# Nanobody substitutions against a MafI family immunity protein

The site on this bacterial MafI family immunity protein posed a problem of mixed chemistry. Its mostly helical surface interleaves glutamates and aspartates with nonpolar side chains, and covering such a surface risks taking water from the carboxylates without supplying new partners. The binder was a 125-residue nanobody.

Target sequence: MLKNSNIRLVKVIIDLAIFLEFTSEELLNPDSAIETMEQMAAELQLLNDDEKQEVIKLFQDLSDNYTGEAYDYVKGLPEFLGLI

Starting nanobody: QVQLVESGGGSVQAGGSLRLSCAASGSISGIRAMGWFRQAPGKEREGVAALKTSDGSTYYANSVKGRFTVSLDNAKNTVYLQMNSLKPEDTALYYCAAGYMFRGALEHDSQYQYWGQGTQVTVSA

Here is the predicted structure of the unmutated complex.
């Protein structure tokens, strides 16, 4: 139960991060997208070391569900978000 | 965790050519954008060229389109800026940058996480 909710939450974070990068600039202002990513990173960096390692593993496990450009982007998210 | 080192700057007369290099090292996995920016004295830093690492697509500021070419050597993790038909207004400090998002890569320097120290290009009349 706790493990499944963490998987769902990390999936949501990934899909939001994808939205911020891949949505057209006409629909989403680049500065707003960048600022939102920075805010997400700041919150995730409040996790303790053990919690960060759990989240990193979930990013890695879930990355296999993505393909093409999205896969490459998701593989880089832990470093981009400051978890690594 | 990414280090960028520019080289190839110098002085040249108008109409001449220069080739800038930017060697990337460290944890480059996940980098989606490589870009070149420049800043002339008293002016804001501006985007010159950007390259999307996923497919090699290139994008240029209107002021350099047709004269400058950005390219990537994946084997050496080095991005190049070939500058032809140089003009005095191209005089600036040129920076290499790398980021995890490609969004706004040409217009928005704030999306780049890593920056080189810059290499000077001077074009005399």
């Amino acid at each position: 139960m706790l493990k499944n909710s963490n998987i769902r939450l990390v999936k949501v974070i990934i899909d939001l991060a994808i939205f911020l990068e891949f949505t057209s600039e006409e629909l989403l202002n680049p500065d707003s997208a960048i600022e939102t990513m920075e805010q997400m990173a700041a919150e995730l960096q409040l996790l303790n070391d053990d919690e960060k390692q759990e989240v990193i593993k979930l990013f890695q496990d879930l990355s296999d569900n993505y393909t093409g450009e999205a896969y490459d982007y998701v593989k880089g998210l832990p470093e981009f978000l400051g978890l690594i | 965790q990414v280090q960028l080192v520019e080289s190839g700057g110098g002085s040249v007369q108008a109409g001449g050519s220069l080739r800038l290099s930017c060697a990337a090292s460290g944890s480059i996995s996940g980098i989606r954008a490589m870009g070149w920016f420049r800043q002339a004295p008293g002016k804001e830093r501006e985007g010159v060229a950007a390259l999307k690492t996923s497919d090699g697509s290139t994008y240029y500021a209107n002021s350099v389109k047709g004269r400058f070419t950005v390219s990537l050597d994946n084997a050496k993790n080095t991005v190049y800026l070939q500058m032809n038909s140089l003009k005095p207004e191209d005089t600036a400090l040129y920076y290499c940058a790398a980021g995890y998002m490609f969004r706004g890569a040409l217009e928005h320097d704030s999306q780049y996480q890593y920056w080189g120290q810059g290499t000077q290009v001077t074009v005399s009349a």

All structures were computed, and every effect on binding came from an interface score rather than an experiment. Each variant was built on, and compared with, the best design so far, called the baseline. Numbering is sequential along each chain and follows no antibody scheme. Substitutions always refer to the nanobody.

## 1. Y114K

Y114, in CDR3, only grazed target E79. Lysine there was predicted to impair binding, and the starting design remained the baseline. The variant could not be placed reliably on the target. Its new positive charge near a glutamate brought no benefit, and the old contact was too marginal to explain the loss.

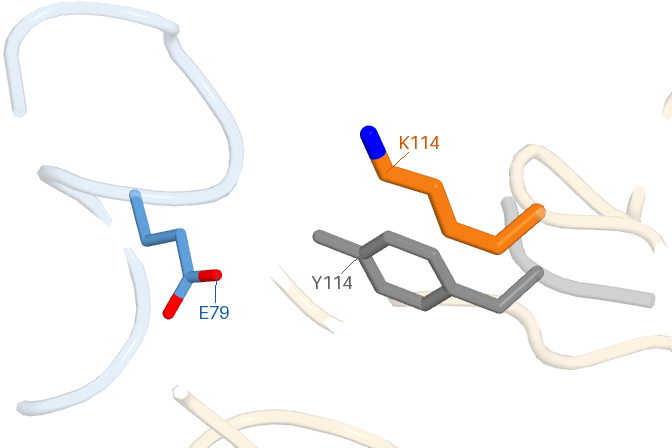
Y114K near target E79, with the old side chain gray, the new one orange and target residues blue. The close-ups each come from a single predicted structure, whose polar contacts are dashed; the text follows the consensus of the predictions, so the two can differ.

## 2. S54K

S54, in CDR2, lay against target E69 and hydrogen-bonded to it. The lysine variant was inferior by the score and was dropped. Its pose was uncertain. A short hydroxyl may suit this close approach better than a long, flexible cation.

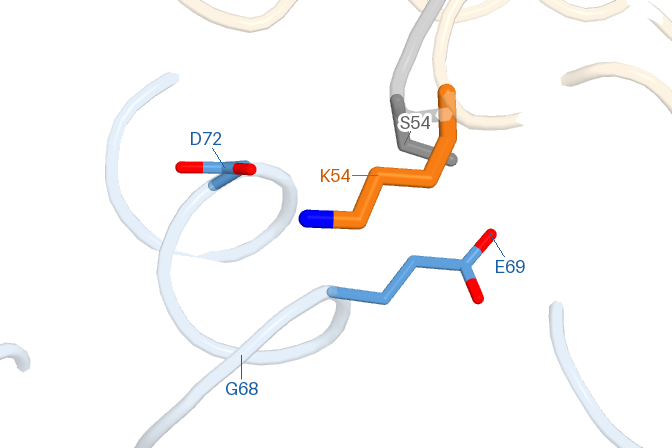
S54K with target G68, E69 and D72.

## 3. G104S

G104, in CDR3, made only glancing contact with target E25 and P30. Serine was predicted to improve binding and entered the baseline. It packed against P30, so a small side chain probably filled space that glycine had left empty, and may also have steadied the loop.

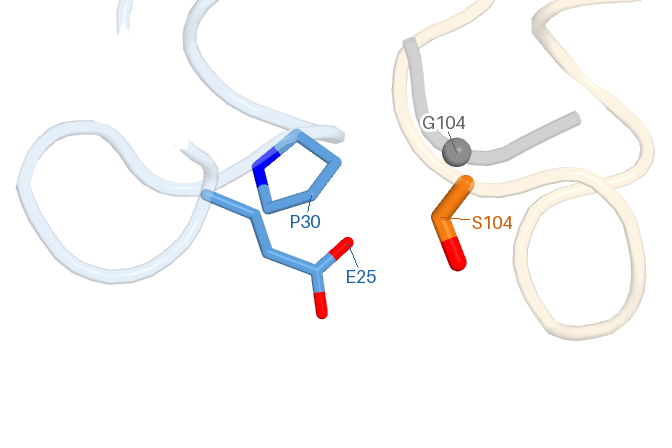
G104S beside target E25 and P30.

## 4. R103K

R103, in CDR3, hydrogen-bonded to the target backbone at L20, E21, T23 and L28, and packed against L20, E21, P30, A33 and I34. Lysine was superior by the score and was kept. It preserved all of these contacts except the bond to L28. Its compact ammonium group may fit among the backbone carbonyls more easily than a broad guanidinium.

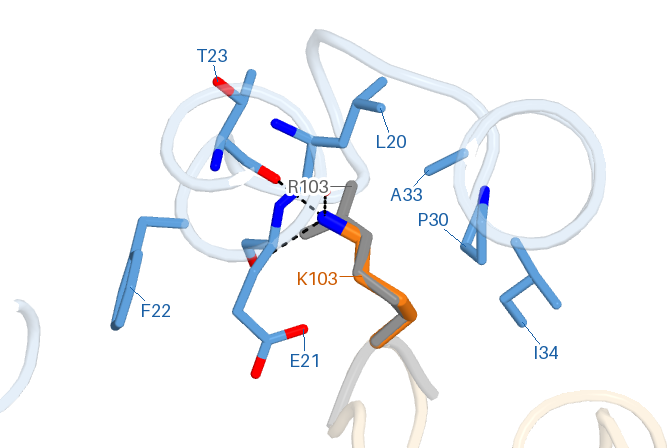
R103K among target L20, E21, F22, T23, P30, A33 and I34.

## 5. K103I

K103 bonded to the backbone of target L20, E21 and T23 while lying against nonpolar neighbours such as P30 and I34. Isoleucine was predicted to impair binding severely, so lysine stayed. No dependable pose emerged. Isoleucine lacks the reach and the hydrogen-bonding cationic tip shared by lysine and arginine, which likely mattered here.

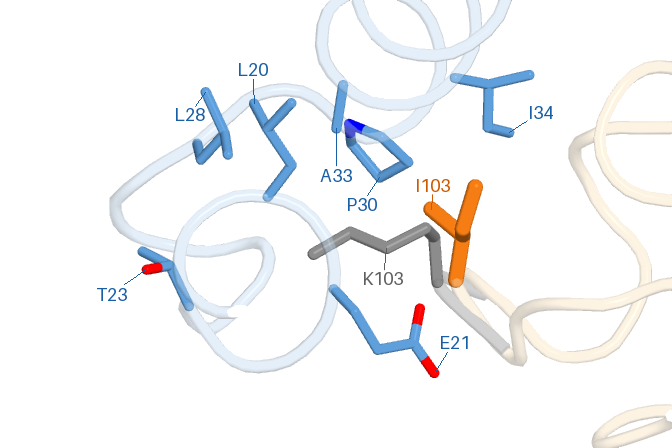
K103I laid onto the earlier design's pose, with target L20, E21, T23, L28, P30, A33 and I34.

## 6. Y100L

Y100, in CDR3, hydrogen-bonded to target E79 and rested on E79 and F80. The leucine variant was far inferior by the score and was discarded. The model could not settle on a pose. Leucine offers neither a flat ring nor a polar group for the carboxylate, and either absence could have contributed.

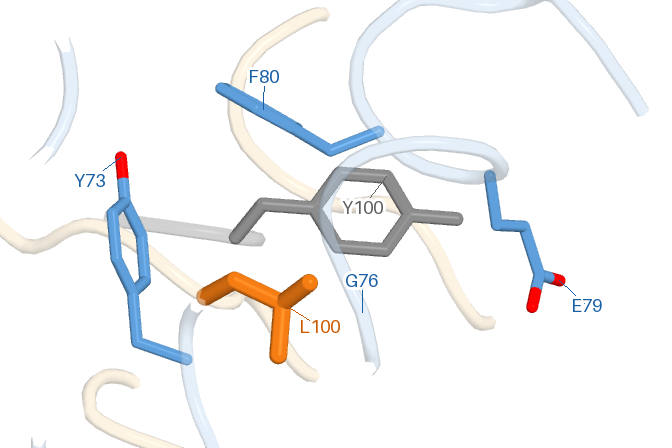
Y100L with target Y73, G76, E79 and F80.

## 7. M101V

M101, in CDR3, spread across target L20, E21, I34, M37 and F80. Valine was predicted to impair binding greatly, leaving the baseline unchanged. The resulting pose was unreliable. With the surrounding loop as it stood, the shorter side chain may have left this largely nonpolar patch underfilled.

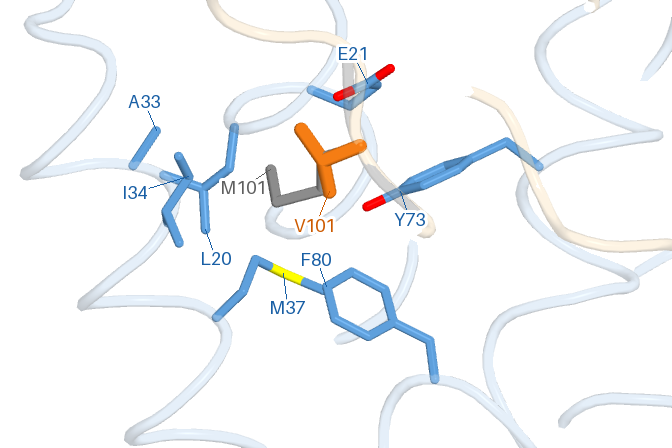
M101V laid onto the earlier design's pose, with target L20, E21, A33, I34, M37, Y73 and F80.

## 8. Y100H/M101V/Q111P

Three CDR3 residues changed together: Y100, which contacted target E79 and F80; M101, which covered the patch around M37; and Q111, which lay on I34. The combination was superior by the score and became the baseline.

H100 packed against G76 and E79 without the former hydrogen bond, V101 touched only M37 and F80, and P111 stayed on I34. Nearby, S104 gained a bond to the P30 backbone and packing on I34, while K103 and H108 lost some contacts. Since valine alone had scored so poorly, its effect depended on its neighbours. The loop may have reseated, but no single substitution could be credited.

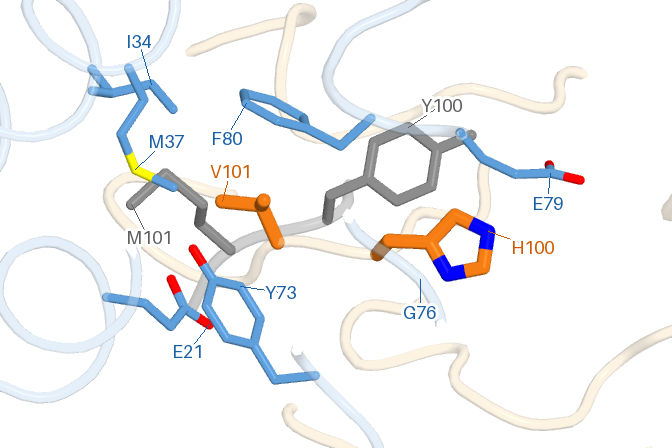
M101V and Y100H with target E21, I34, M37, Y73, G76, E79 and F80.

## 9. R32I/S54N/V101L

R32, in CDR1, formed salt bridges with target E21 and E69 and packed against F22 and Y73. S54 bonded to E69, and V101 touched M37 and F80. Replacing all three was predicted to impair binding sharply, and none of the substitutions was kept. The variant had no trustworthy pose. Removing the arginine's charge was a plausible cause, but could not be separated from the other changes.

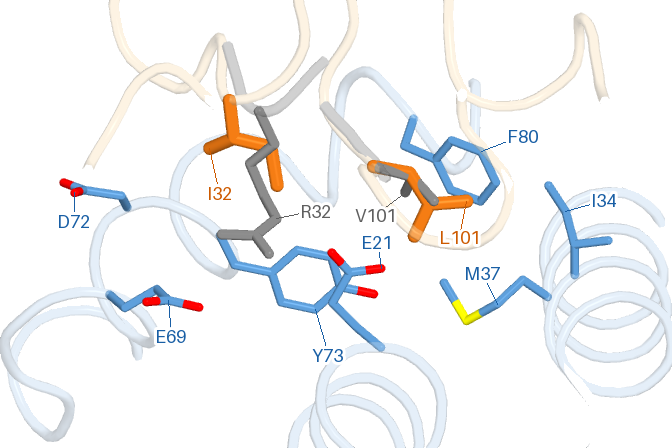
V101L and R32I with target E21, I34, M37, E69, D72, Y73 and F80.

## 10. F102W

F102, in CDR3, hydrogen-bonded to target E21 through its own backbone. Tryptophan was about equivalent by the score, so phenylalanine was retained. The backbone bond persisted, and K103 lost its packing on I34. The position apparently had room for a larger aromatic ring but gained nothing from it.

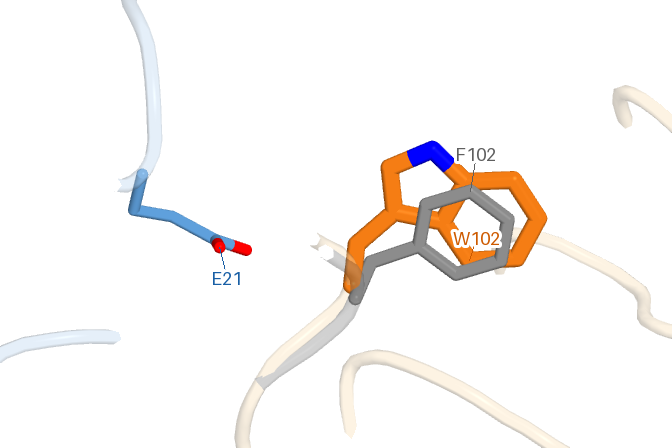
F102W beside target E21.

## 11. S110N

S110, in CDR3, packed against target E38 and hydrogen-bonded to it. The asparagine variant was much inferior by the score and was not adopted. N110 kept a bond to E38 but packed on I34, which K103 and H108 both ceased to touch. The larger side chain may have crowded its neighbours off that nonpolar residue.

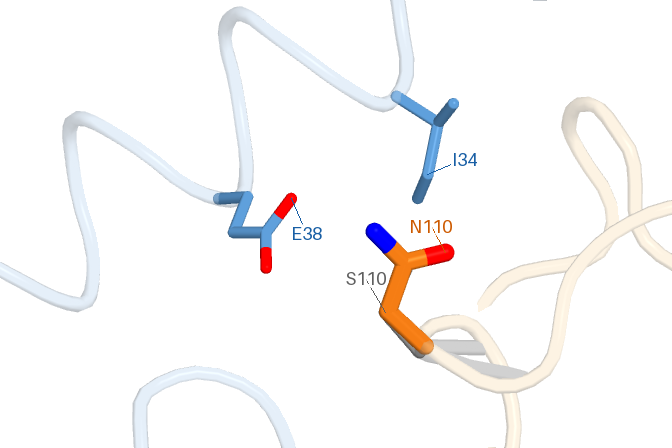
S110N with target I34 and E38.

## 12. F102K

F102 still had the backbone bond to target E21 as its only steady contact. Lysine was predicted to impair binding heavily and was rejected. Its placement on the target was uncertain. A main-chain bond needs no particular side chain, so the ring may have served to hold the loop in shape.

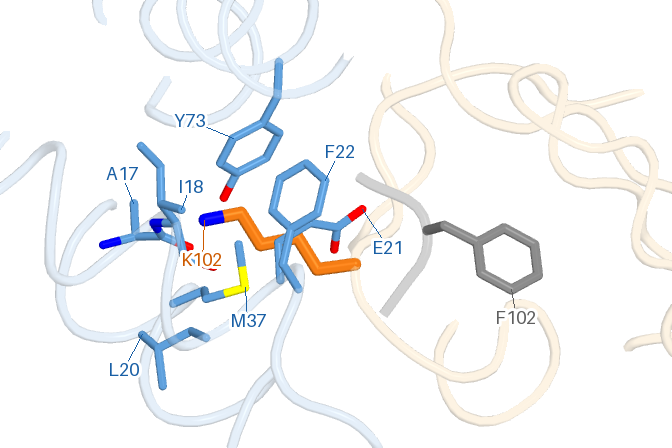
F102K laid onto the earlier design's pose, with target A17, I18, L20, E21, F22, M37 and Y73.

## 13. Y59K

Y59, in CDR2, had no persistent contact with the target. Lysine was predicted to improve binding and was carried forward. K59 formed a salt bridge with target loop residue E25. H100 also gained a bond to E79 and Y114 packed against it, while K103 lost contact with I34. The likely benefit was a new charge pair at no cost to an existing contact at position 59.

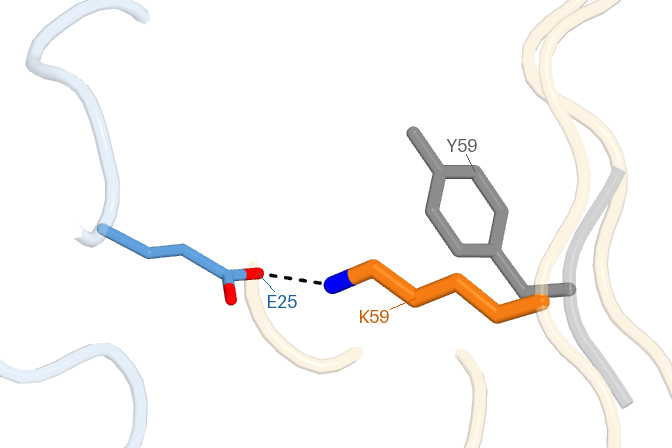
Y59K near target E25.

## 14. F102L

With K59 in place, F102 continued to bond to target E21 through its backbone. Leucine proved far inferior by the score, and the baseline stood. The bond survived and K103 reached M37, but R32 lost packing on F22 and S54 lost packing on E69. Hydrophobicity alone seemed insufficient, perhaps because a large ring helped position the neighbouring loops.

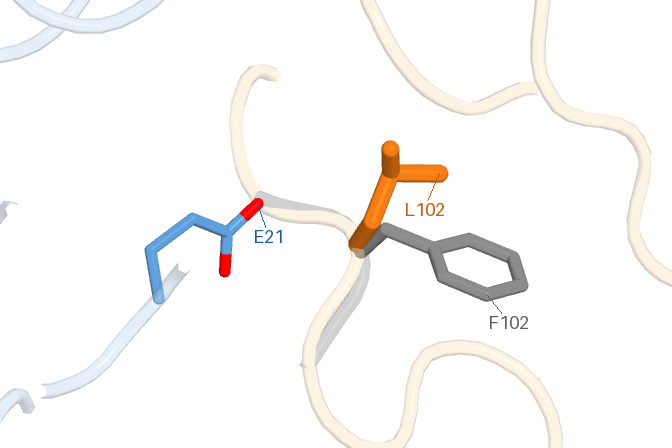
F102L beside target E21.

## 15. K52T

K52, in CDR2, had formed a salt bridge with target E69 in the starting design but now only brushed it. Threonine was predicted to impair binding greatly and was set aside. T52 made no steady contact, R32 lost packing on E69, and Y114 lost packing on E79. S104 gained a bond to D31, but nanobody E107 also approached that like-charged residue. The lysine may have contributed through longer-range attraction or loop support.

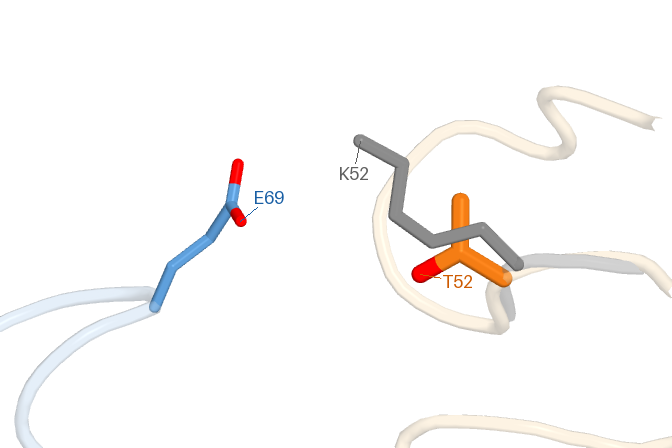
K52T near target E69.

## 16. F102H

F102, with its backbone bond to target E21, was replaced by histidine. This variant was greatly inferior by the score, so phenylalanine remained. H102 kept that bond, added another to E21, and packed on E21 and F22. However, H100 and Y114 lost their bonds to E79, and nanobody E107 came close to target D31. The smaller, polar ring may have shifted CDR3, gaining local contacts at the expense of distant ones.

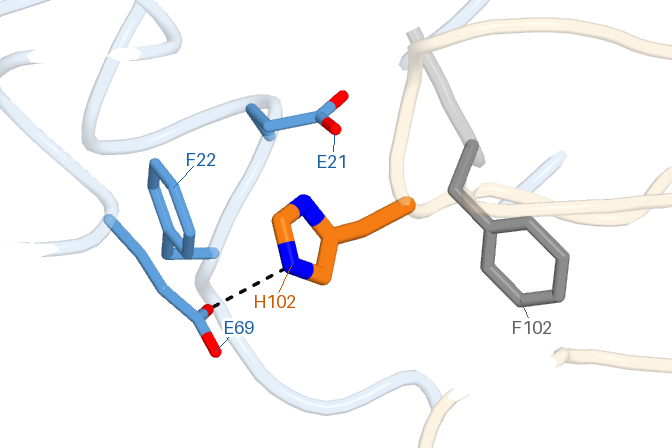
F102H with target E21, F22 and E69.

## 17. R32V

R32 bridged target E21 and E69 and lay against F22 and Y73. Valine was predicted to impair binding and was not kept. V32 touched only D72, and S54 lost packing on E69. K52 regained its salt bridge to E69, which apparently could not replace an arginine serving both glutamates.

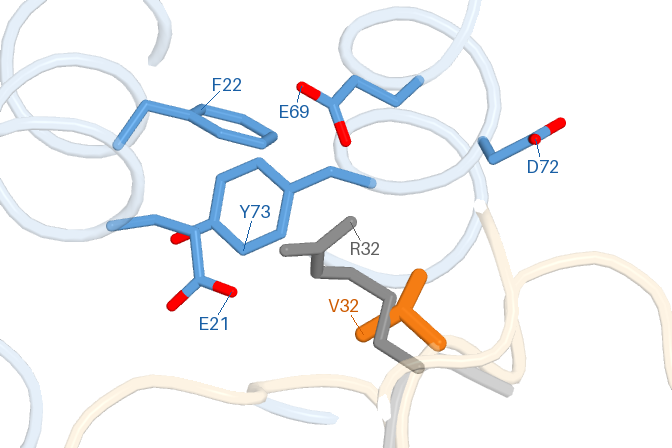
R32V with target E21, F22, E69, D72 and Y73.

## What the predictions favored

The best design was variant 13, carrying Y59K/Y100H/M101V/R103K/G104S/Q111P. It was far superior to the start by the score, and its interface was modelled with confidence.

Final nanobody: QVQLVESGGGSVQAGGSLRLSCAASGSISGIRAMGWFRQAPGKEREGVAALKTSDGSTKYANSVKGRFTVSLDNAKNTVYLQMNSLKPEDTALYYCAAGHVFKSALEHDSPYQYWGQGTQVTVSA

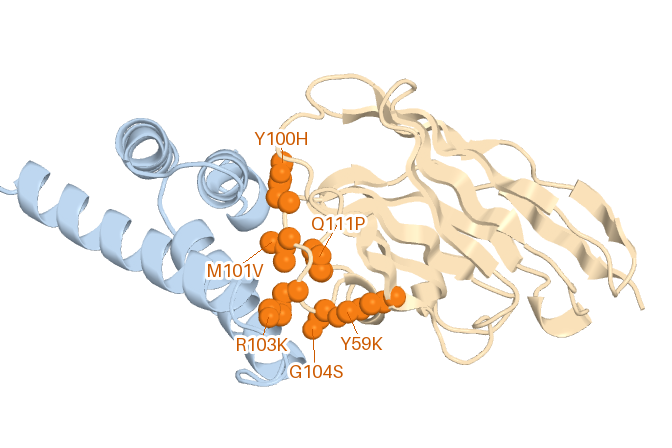
The final complex, with the target pale blue, the nanobody pale orange and side chains that differ from the start shown as orange spheres.

The predictions favored cations in specific places: R32 between target E21 and E69, K59 opposite E25, and K103 against the backbone of L20 and T23. K52 was worth keeping despite its faint contact. Other target carboxylates were met by hydrogen-bonding side chains, with the small S54 and S110 at E69 and E38, H108 at D31, and H100 and Y114 at E79.

The target's nonpolar patch was covered by V101 on M37 and F80, Q113 on F80, and S104, H108 and P111 on I34. Valine at 101 was favored only in the company of H100 and P111. Position 102 called for a large, mostly nonpolar aromatic ring, either phenylalanine or tryptophan, although its steady contact came from the backbone.

The predictions argued against aliphatic replacements at 32, 100 and 103, against enlarging the serines at 54 and 110, and against adding lysine merely because a glutamate was near, as at 54, 102 and 114.